The target is the phosphocarrier protein HPr from a Clostridia bacterium, with residues written without a prefix: MIIRQLKIVNEAGLHARPAAMFVNLASKFKSSILVEKGDDVYNAKSLISILSSKIVKGDIINLIIEGEDEELAEKALTSLIENML

The starting antibody Fv has heavy (H:) and light (L:) chains, each numbered sequentially: VH: QVHLVQSGSELKKPGASVKVSCKASGYTFRRSEIKWVRQAPGQGLEWMGWINMKTGKPAYAQGFTGRFVFSLDTSVDTAFLEISSLKTEDTGIYYCATGTPIKRGGGYYFYGGLDVWGRGTLVTVSS VL: QSVLTQPPSASGTPGQSVNISCSGSSSNLGGKFVYWYQQLPGTAPKLLIYRSNKRHSGVPDRFSGSKSDTSASLAISGLRSEDEADYYCATFDISSRTWLFGGGTKLTVL

A model of the two together, with the target as the first chain:
Amino acid sequence: MIIRQLKIVNEAGLHARPAAMFVNLASKFKSSILVEKGDDVYNAKSLISILSSKIVKGDIINLIIEGEDEELAEKALTSLIENML
Amino acid sequence: QVHLVQSGSELKKPGASVKVSCKASGYTFRRSEIKWVRQAPGQGLEWMGWINMKTGKPAYAQGFTGRFVFSLDTSVDTAFLEISSLKTEDTGIYYCATGTPIKRGGGYYFYGGLDVWGRGTLVTVSS
Amino acid sequence: QSVLTQPPSASGTPGQSVNISCSGSSSNLGGKFVYWYQQLPGTAPKLLIYRSNKRHSGVPDRFSGSKSDTSASLAISGLRSEDEADYYCATFDISSRTWLFGGGTKLTVL
């Protein structure tokens, strides 16, 4: 299992196209992937779940990843979040 | 390194209560979760649930949502399991366990799953 | 009922090899790591294999793990009397934050 803390730098946060891009990328991995914001946990492979999180620029989240491709998933999703322009 | 030290064996009568302690030590105690696992005599390992050491928020497996209470005292880095209204079927060894975090970049890696276990606390409930 | 199914017992003679199976489904094992724990008589469980096929520190190389989408196996070669223990497979369900343990296998070394 990997727990990766990230700061959201994208102006739109995880809404609209950024949310769809994130969910689509997360869905390519076999690992289970969760997004934690405060006490709340969201399914990274569900667009409805990610949109309901209301994650905005400046928010601190944790990526929680468990599975055989967890290191590939962490690297890919971290890169997307950090470079989401 | 995380080390878990559990309290000693308990002999109780049905209807009594017991409180098992699990003292954690390590550099990032508040980033750890303490897991509770039961083993009845001659039986396998049974997941009971966990407590978040940062927030003190417990989570219970199905079947452990009633008489079982997880708590913590952050002043002494100790997690507790309390069982009320003890029944003879509560007899068993109660383990606390956790994962060792490996910090890499901005993340924590838990490669070993539950790689740190307490020695267990035997609770015997007998008339 | 355990979600991960293990044979209740296994046996072998010193110097031989044994395999302990762990059966699941695509939903509980597919793309997920399996962990193996050794429990010597009267002791706490000890991590033996992590990430399906990696030995924990201090574990002899005669212990090895393998995995498919629906099953896992612990192989023990060169059996010794000290290997007489209970063995558990496990996986972690991140969604419920629950450890799923197999029912355990009692290994007897004759």

All structures and binding effects here are computed, not measured.

## Variant 1: L:Gly31 and L:Tyr35

Mutating L:glycine 31 to valine and L:tyrosine 35 to lysine is predicted to weaken binding greatly. In the starting design, L:Gly31 in CDR-L1 makes a backbone hydrogen bond with Glu68, and L:Tyr35 hydrogen-bonds to Glu66. The variant cannot be placed reliably on the target, so its contacts are unknown.

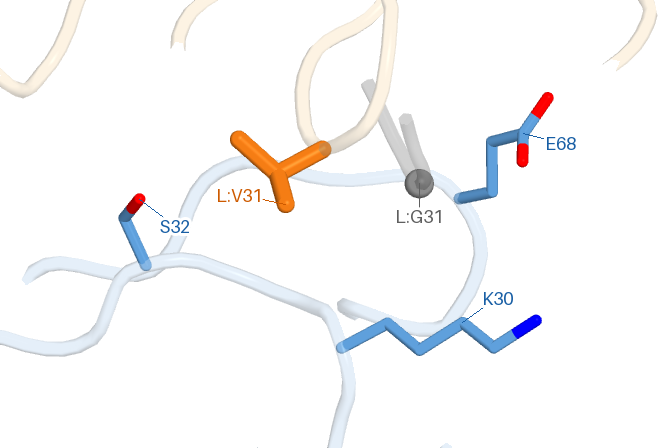
L:glycine 31 to valine, overlaid on the earlier pose near Lys30, Ser32 and Glu68, with the old side chain gray, the new orange and the target blue. The close-ups each come from a single predicted structure, whose polar contacts are dashed; a bond that most other predictions lack is treated as absent in the text.

## Variant 2: H:Phe110 and L:Phe33

Changing H:phenylalanine 110 to valine and L:phenylalanine 33 to histidine is expected to enhance affinity. L:His33 still rests against Gly67 and Glu68, and its polar ring adds a hydrogen bond to the Gly67 backbone. H:Val110 only grazes Met1, where phenylalanine covered Met1 and Ile3.

CDR-H3 appears to shift along the target's first strand: H:Tyr111 and H:Tyr109 take over the backbone bonds to Met1 and Ile3, and H:Gly107 gains one to Gln5. H:Lys54 forms a salt bridge with Asp39, while H:Arg104 loses its own with Glu71. Either mutation could drive the gain, and both carry forward in the best design so far.

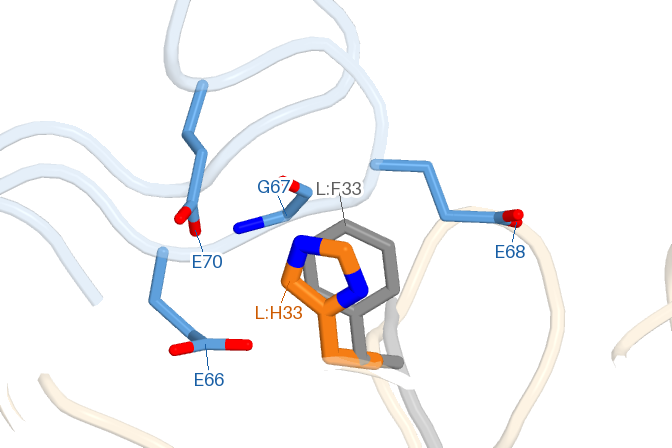
L:phenylalanine 33 to histidine, beside Glu66, Gly67, Glu68 and Glu70.

## Variant 3: H:Tyr109 and L:Phe92

With H:tyrosine 109 to aspartate and L:phenylalanine 92 to threonine, predicted affinity is much lower. L:Thr92 in CDR-L3 gains a hydrogen bond to Glu66, but position H:109 loses its backbone bond to Ile3. Aspartate favors strands poorly and may loosen the pairing, though its effect is not isolated.

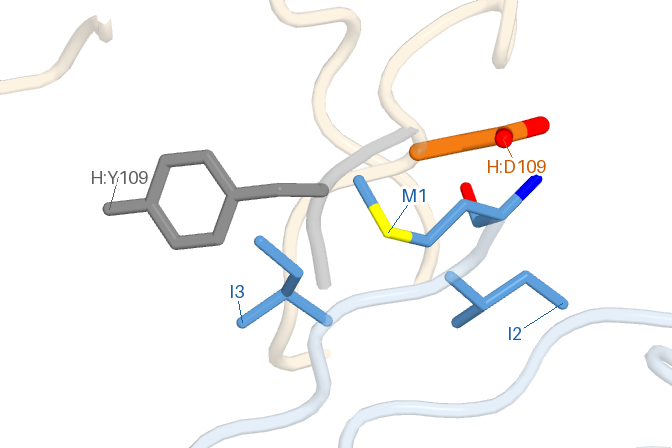
H:tyrosine 109 to aspartate, near Met1, Ile2 and Ile3.

## Variant 4: H:Tyr109 and L:Gly31

The predicted effect of H:tyrosine 109 to arginine with L:glycine 31 to isoleucine is strongly negative. The original residues bond through their backbones to Ile3 and Glu68, respectively. No dependable model of the complex emerges to show which change matters.

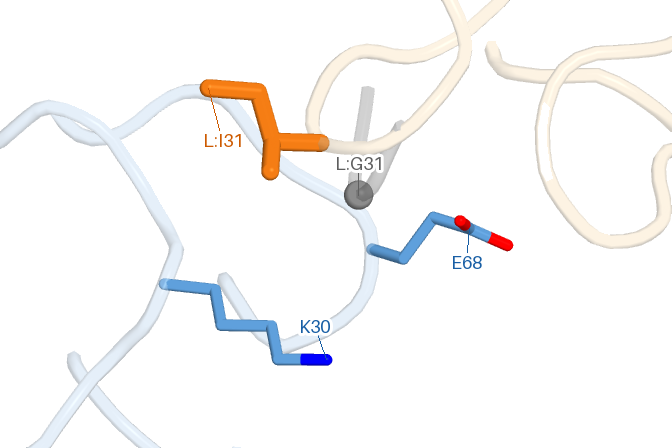
L:glycine 31 to isoleucine, overlaid on the earlier pose near Lys30 and Glu68.

## Variant 5: H:Tyr111

On its own, H:tyrosine 111 to isoleucine is predicted to weaken binding. Tyrosine lies against Met1 and bonds to its backbone, whereas isoleucine hardly reaches it. The broad ring probably helps seat this end of CDR-H3.

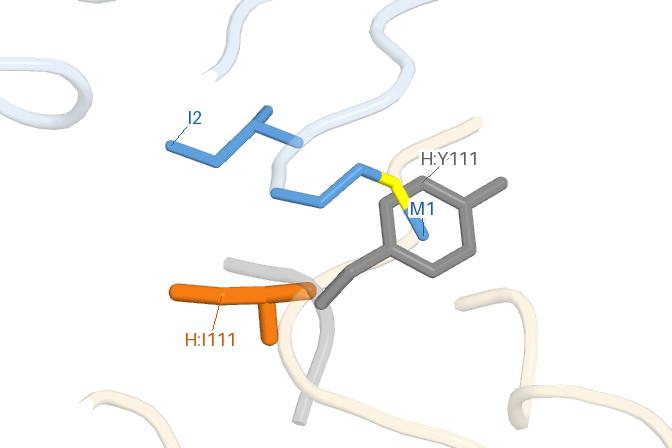
H:tyrosine 111 to isoleucine near Met1 and Ile2, with the old binder overlaid on the new pose.

## Variant 6: H:Tyr108 and L:Gly31

Combining H:tyrosine 108 to arginine with L:glycine 31 to tyrosine is expected to reduce affinity sharply. H:Tyr108 spans Ile2, Arg4 and Glu74. Arginine trades that packing for a salt bridge with Glu74 and brings positive charge near Arg4, a likely cost. L:Tyr31 keeps the Glu68 bond and adds contact with Lys30.

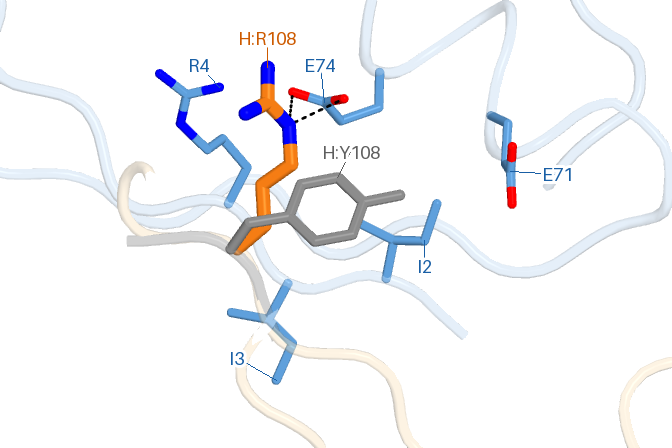
H:tyrosine 108 to arginine, among Ile2, Arg4 and Glu74.

## Variant 7: L:Gly31

Predicted affinity is far lower for L:glycine 31 to alanine alone. The backbone bond to Glu68 disappears, and nearby L:His33 loses its hold on Gly67 and Glu68. An added methyl group seems enough to reposition CDR-L1 here, perhaps because glycine allows a backbone shape that alanine resists.

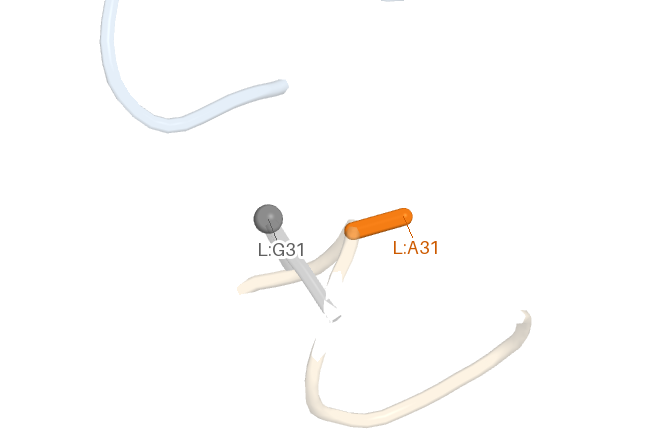
L:glycine 31 to alanine, with the old binder overlaid on the new pose and no target residue in drawing range.

## Variant 8: H:Gly105 and H:Tyr108

Together, H:glycine 105 to proline and H:tyrosine 108 to arginine have a negative predicted effect. Proline gives up glycine's faint contact with Arg4. H:Arg108 again pairs with Glu74 but leaves Ile2 and sits near Arg4, suggesting that the salt bridge comes at a price.

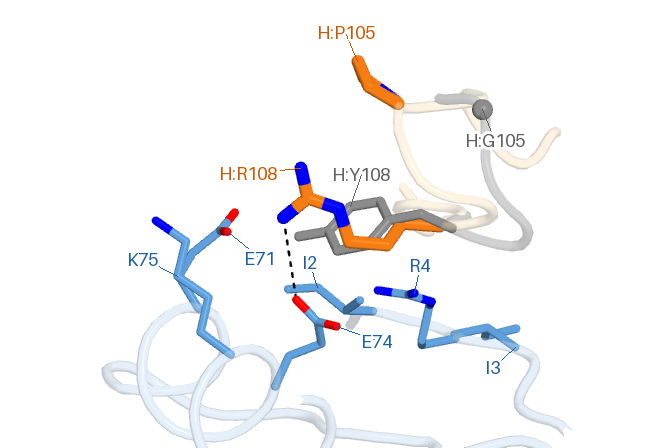
H:glycine 105 to proline and H:tyrosine 108 to arginine, with Ile2, Arg4 and Glu74.

## Variant 9: H:Gly107 and L:Arg51

Mutating H:glycine 107 to aspartate and L:arginine 51 to leucine is predicted to weaken binding substantially. H:Asp107 keeps the backbone bond to Gln5, but neighboring H:Gly106 loses its bond to Arg4. In CDR-L2, uncharged leucine cannot replace arginine's salt bridges to Glu70 and Glu71 on the target's helix, plausibly a major loss.

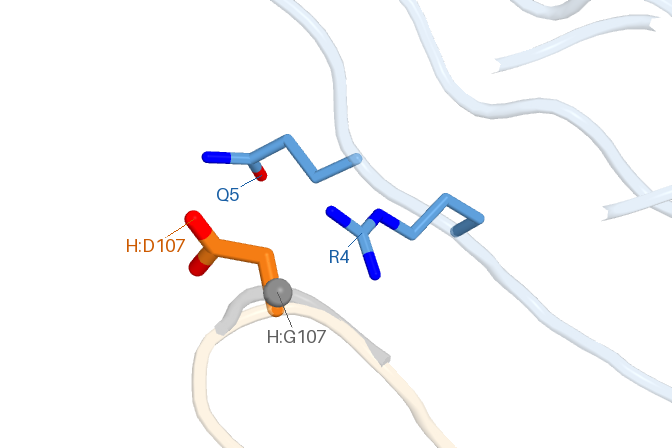
H:glycine 107 to aspartate, beside Arg4 and Gln5.

## Variant 10: H:Tyr109 and H:Tyr111

Changing H:tyrosine 109 to phenylalanine and H:tyrosine 111 to lysine is expected to reduce affinity greatly. Both keep their backbone bonds, and lysine still lies against Met1. Elsewhere, H:Lys54 loses packing with Asp39 and L:His33 with Glu66, but the contacts do not explain so large a drop.

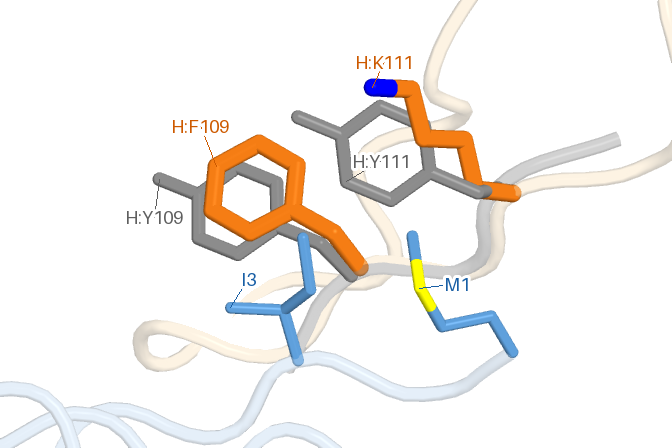
H:tyrosine 109 to phenylalanine and H:tyrosine 111 to lysine, with Met1 and Ile3.

## Variant 11: L:Phe92

The single mutation L:phenylalanine 92 to leucine is predicted to strengthen binding. Both side chains only brush Met1 and Glu66. However, L:Tyr35 now packs against Glu66 and L:Arg97 forms a salt bridge with Glu36, so the smaller hydrophobic residue may let its neighbors settle closer. This becomes the best design so far.

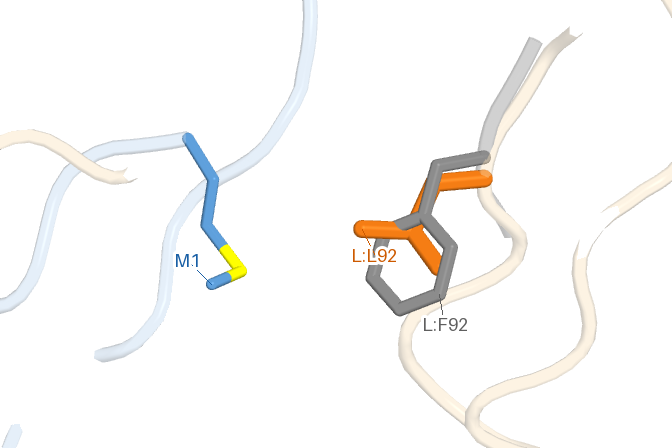
L:phenylalanine 92 to leucine, near Met1.

## Variant 12: H:Tyr108 and L:His33

With H:tyrosine 108 to arginine and L:histidine 33 to phenylalanine, predicted affinity is lower. H:Arg108 touches Ile2 this time and bridges to Glu74, yet remains close to the like charge of Arg4. Phenylalanine cannot make histidine's hydrogen bond to Gly67. Either change could account for the decline.

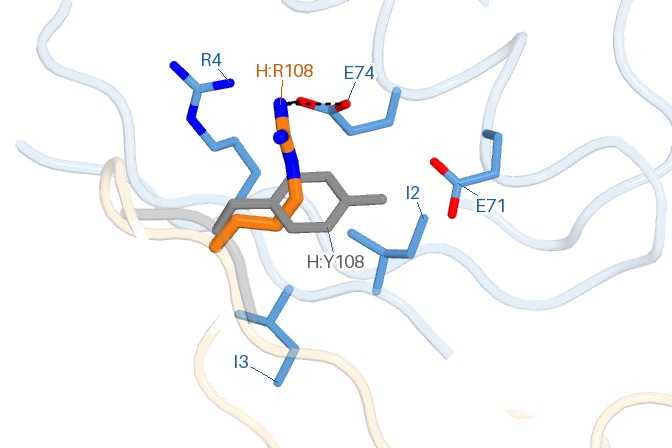
H:tyrosine 108 to arginine, with Ile2, Arg4 and Glu74.

## Variant 13: H:Gly106 and L:Gly31

Pairing H:glycine 106 to glutamate with L:glycine 31 to lysine leaves predicted affinity about unchanged. H:Glu106 preserves the backbone bond to Arg4, while L:Lys31 exchanges the Glu68 bond for packing against Lys30. Glycine is therefore not indispensable at L:31, although the two mutations may offset each other. Neither is kept.

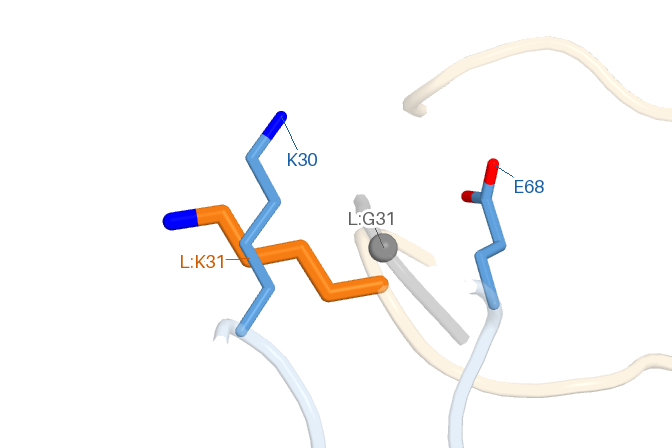
L:glycine 31 to lysine, near Lys30 and Glu68.

## Variant 14: H:Tyr108 and L:Ile94

The predicted effect of H:tyrosine 108 to histidine with L:isoleucine 94 to glutamate is strongly negative. The smaller histidine keeps Arg4 but loses Ile2 and Glu74. L:Ile94 covers Met1, Ser32, Leu34, Ile64 and Glu66 on the target's sheet. Glutamate loses Ser32 and Leu34, and its charge probably suits this largely hydrophobic patch poorly.

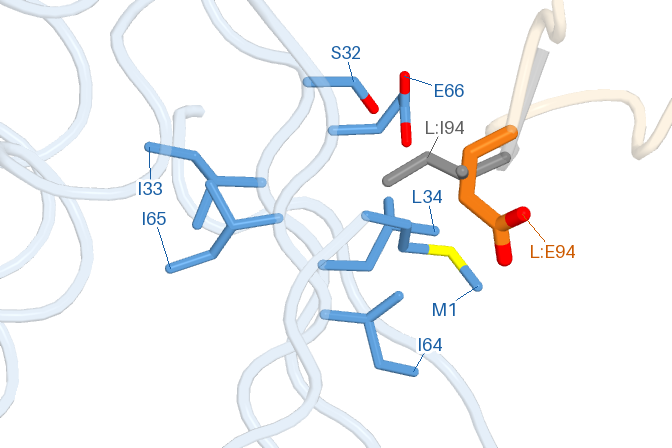
L:isoleucine 94 to glutamate, with Met1, Ser32, Leu34, Ile64 and Glu66.

## Variant 15: H:Tyr111 and L:Arg51

Mutating H:tyrosine 111 to valine and L:arginine 51 to glutamate is expected to reduce affinity. Valine retains the Met1 contacts. L:Glu51 gains a hydrogen bond to the Met1 backbone, but forfeits the salt bridges and faces negatively charged Glu70, making charge reversal the likelier cause.

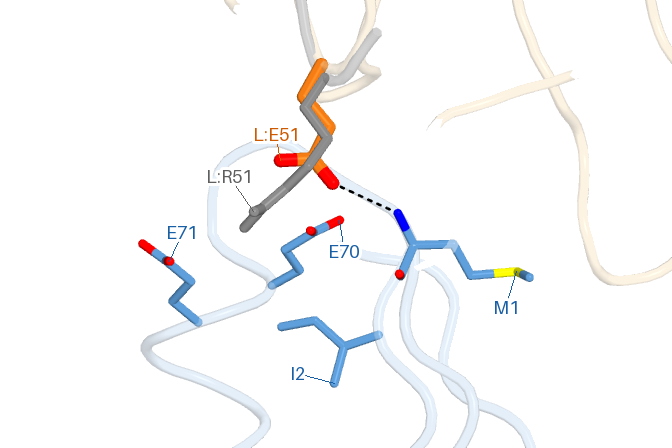
L:arginine 51 to glutamate, near Met1, Glu70 and Glu71.

## Variant 16: H:Ile102 and H:Gly106

Changing H:isoleucine 102 to threonine and H:glycine 106 to proline is predicted to strengthen binding. Position H:102 makes no lasting target contact either way, and proline keeps the backbone bond to Arg4. The contacts do not explain the gain, though proline might stiffen CDR-H3 in its bound shape. Both mutations join the best design so far.

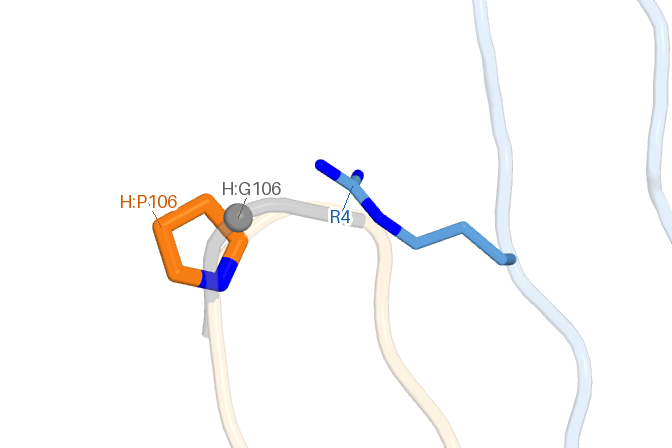
H:glycine 106 to proline, beside Arg4.

## Variant 17: H:Arg30 and H:Val110

Predicted affinity is lower with H:arginine 30 to lysine and H:valine 110 to phenylalanine. Position H:30 in CDR-H1 has no stable target contact in either form. Phenylalanine packs against Ile2, where valine merely skims Met1, so added contact need not help. The bulky ring may fit the shifted loop poorly, but it is not tested alone.

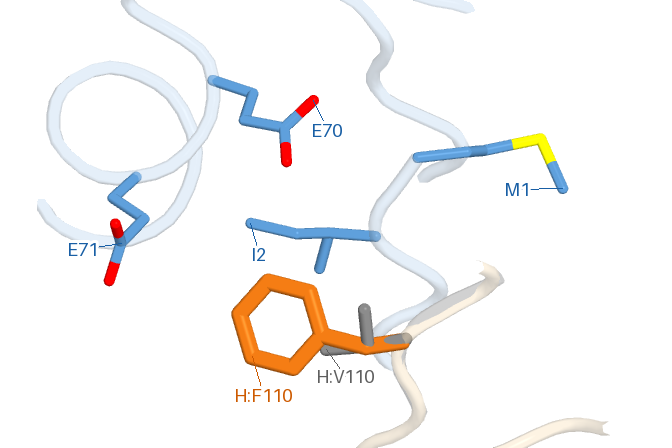
H:valine 110 to phenylalanine, with Met1, Ile2, Glu70 and Glu71.

## Variant 18: H:Arg30

The predicted effect of H:arginine 30 to glycine is essentially neutral. Neither residue engages the target steadily, so this side chain appears dispensable. The mutation is not carried forward.

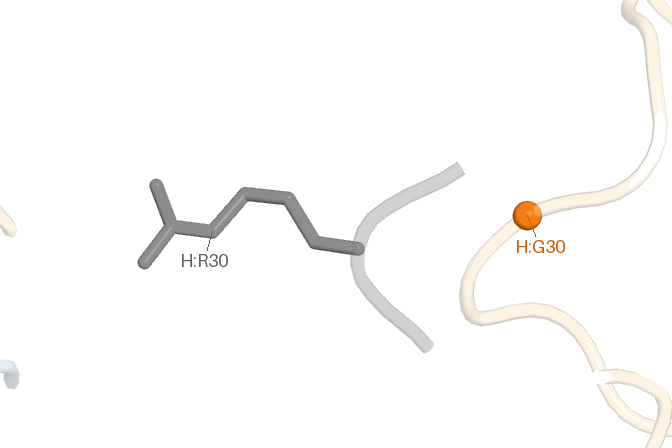
H:arginine 30 to glycine, with the old binder overlaid on the new pose and no target residue in drawing range.

## The final design

The best design overall is variant 16, which differs from the start by H:Thr102, H:Pro106, H:Val110, L:His33 and L:Leu92. Its predicted affinity is much higher, and its interface is modelled with confidence.

Its sequence is: VH: QVHLVQSGSELKKPGASVKVSCKASGYTFRRSEIKWVRQAPGQGLEWMGWINMKTGKPAYAQGFTGRFVFSLDTSVDTAFLEISSLKTEDTGIYYCATGTPTKRGPGYYVYGGLDVWGRGTLVTVSS VL: QSVLTQPPSASGTPGQSVNISCSGSSSNLGGKHVYWYQQLPGTAPKLLIYRSNKRHSGVPDRFSGSKSDTSASLAISGLRSEDEADYYCATLDISSRTWLFGGGTKLTVL

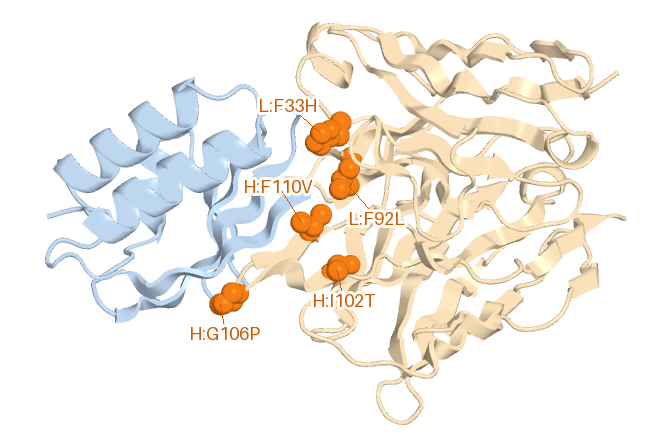
The final complex, with the target pale blue, the binder pale orange and the mutated side chains as orange spheres.

The predictions favor a CDR-H3 that hydrogen-bonds through its backbone along Met1 to Gln5. They prefer tyrosine at H:108, across Ile2, Arg4 and Glu74, and at H:109 and H:111. Proline at H:106 and valine at H:110 fit well, though each arrived with another mutation.

Around the acidic stretch from Glu66 to Glu71, the models favor glycine at L:31, hydrogen-bonding side chains at L:33 and L:35, and positive charge at L:51 and L:67. Further basic residues, H:Arg31, L:Arg97 and H:Lys54, meet Glu36 and Asp39. Hydrophobic L:Ile94 suits the patch around Leu34 and Ile64, and leucine is preferred to phenylalanine at L:92.

The clearest changes to avoid are alanine at L:31 and isoleucine at H:111. Paired mutations also argue against arginine at H:108 beside Arg4, charge at H:109 or L:94, and losing the positive charge at L:51.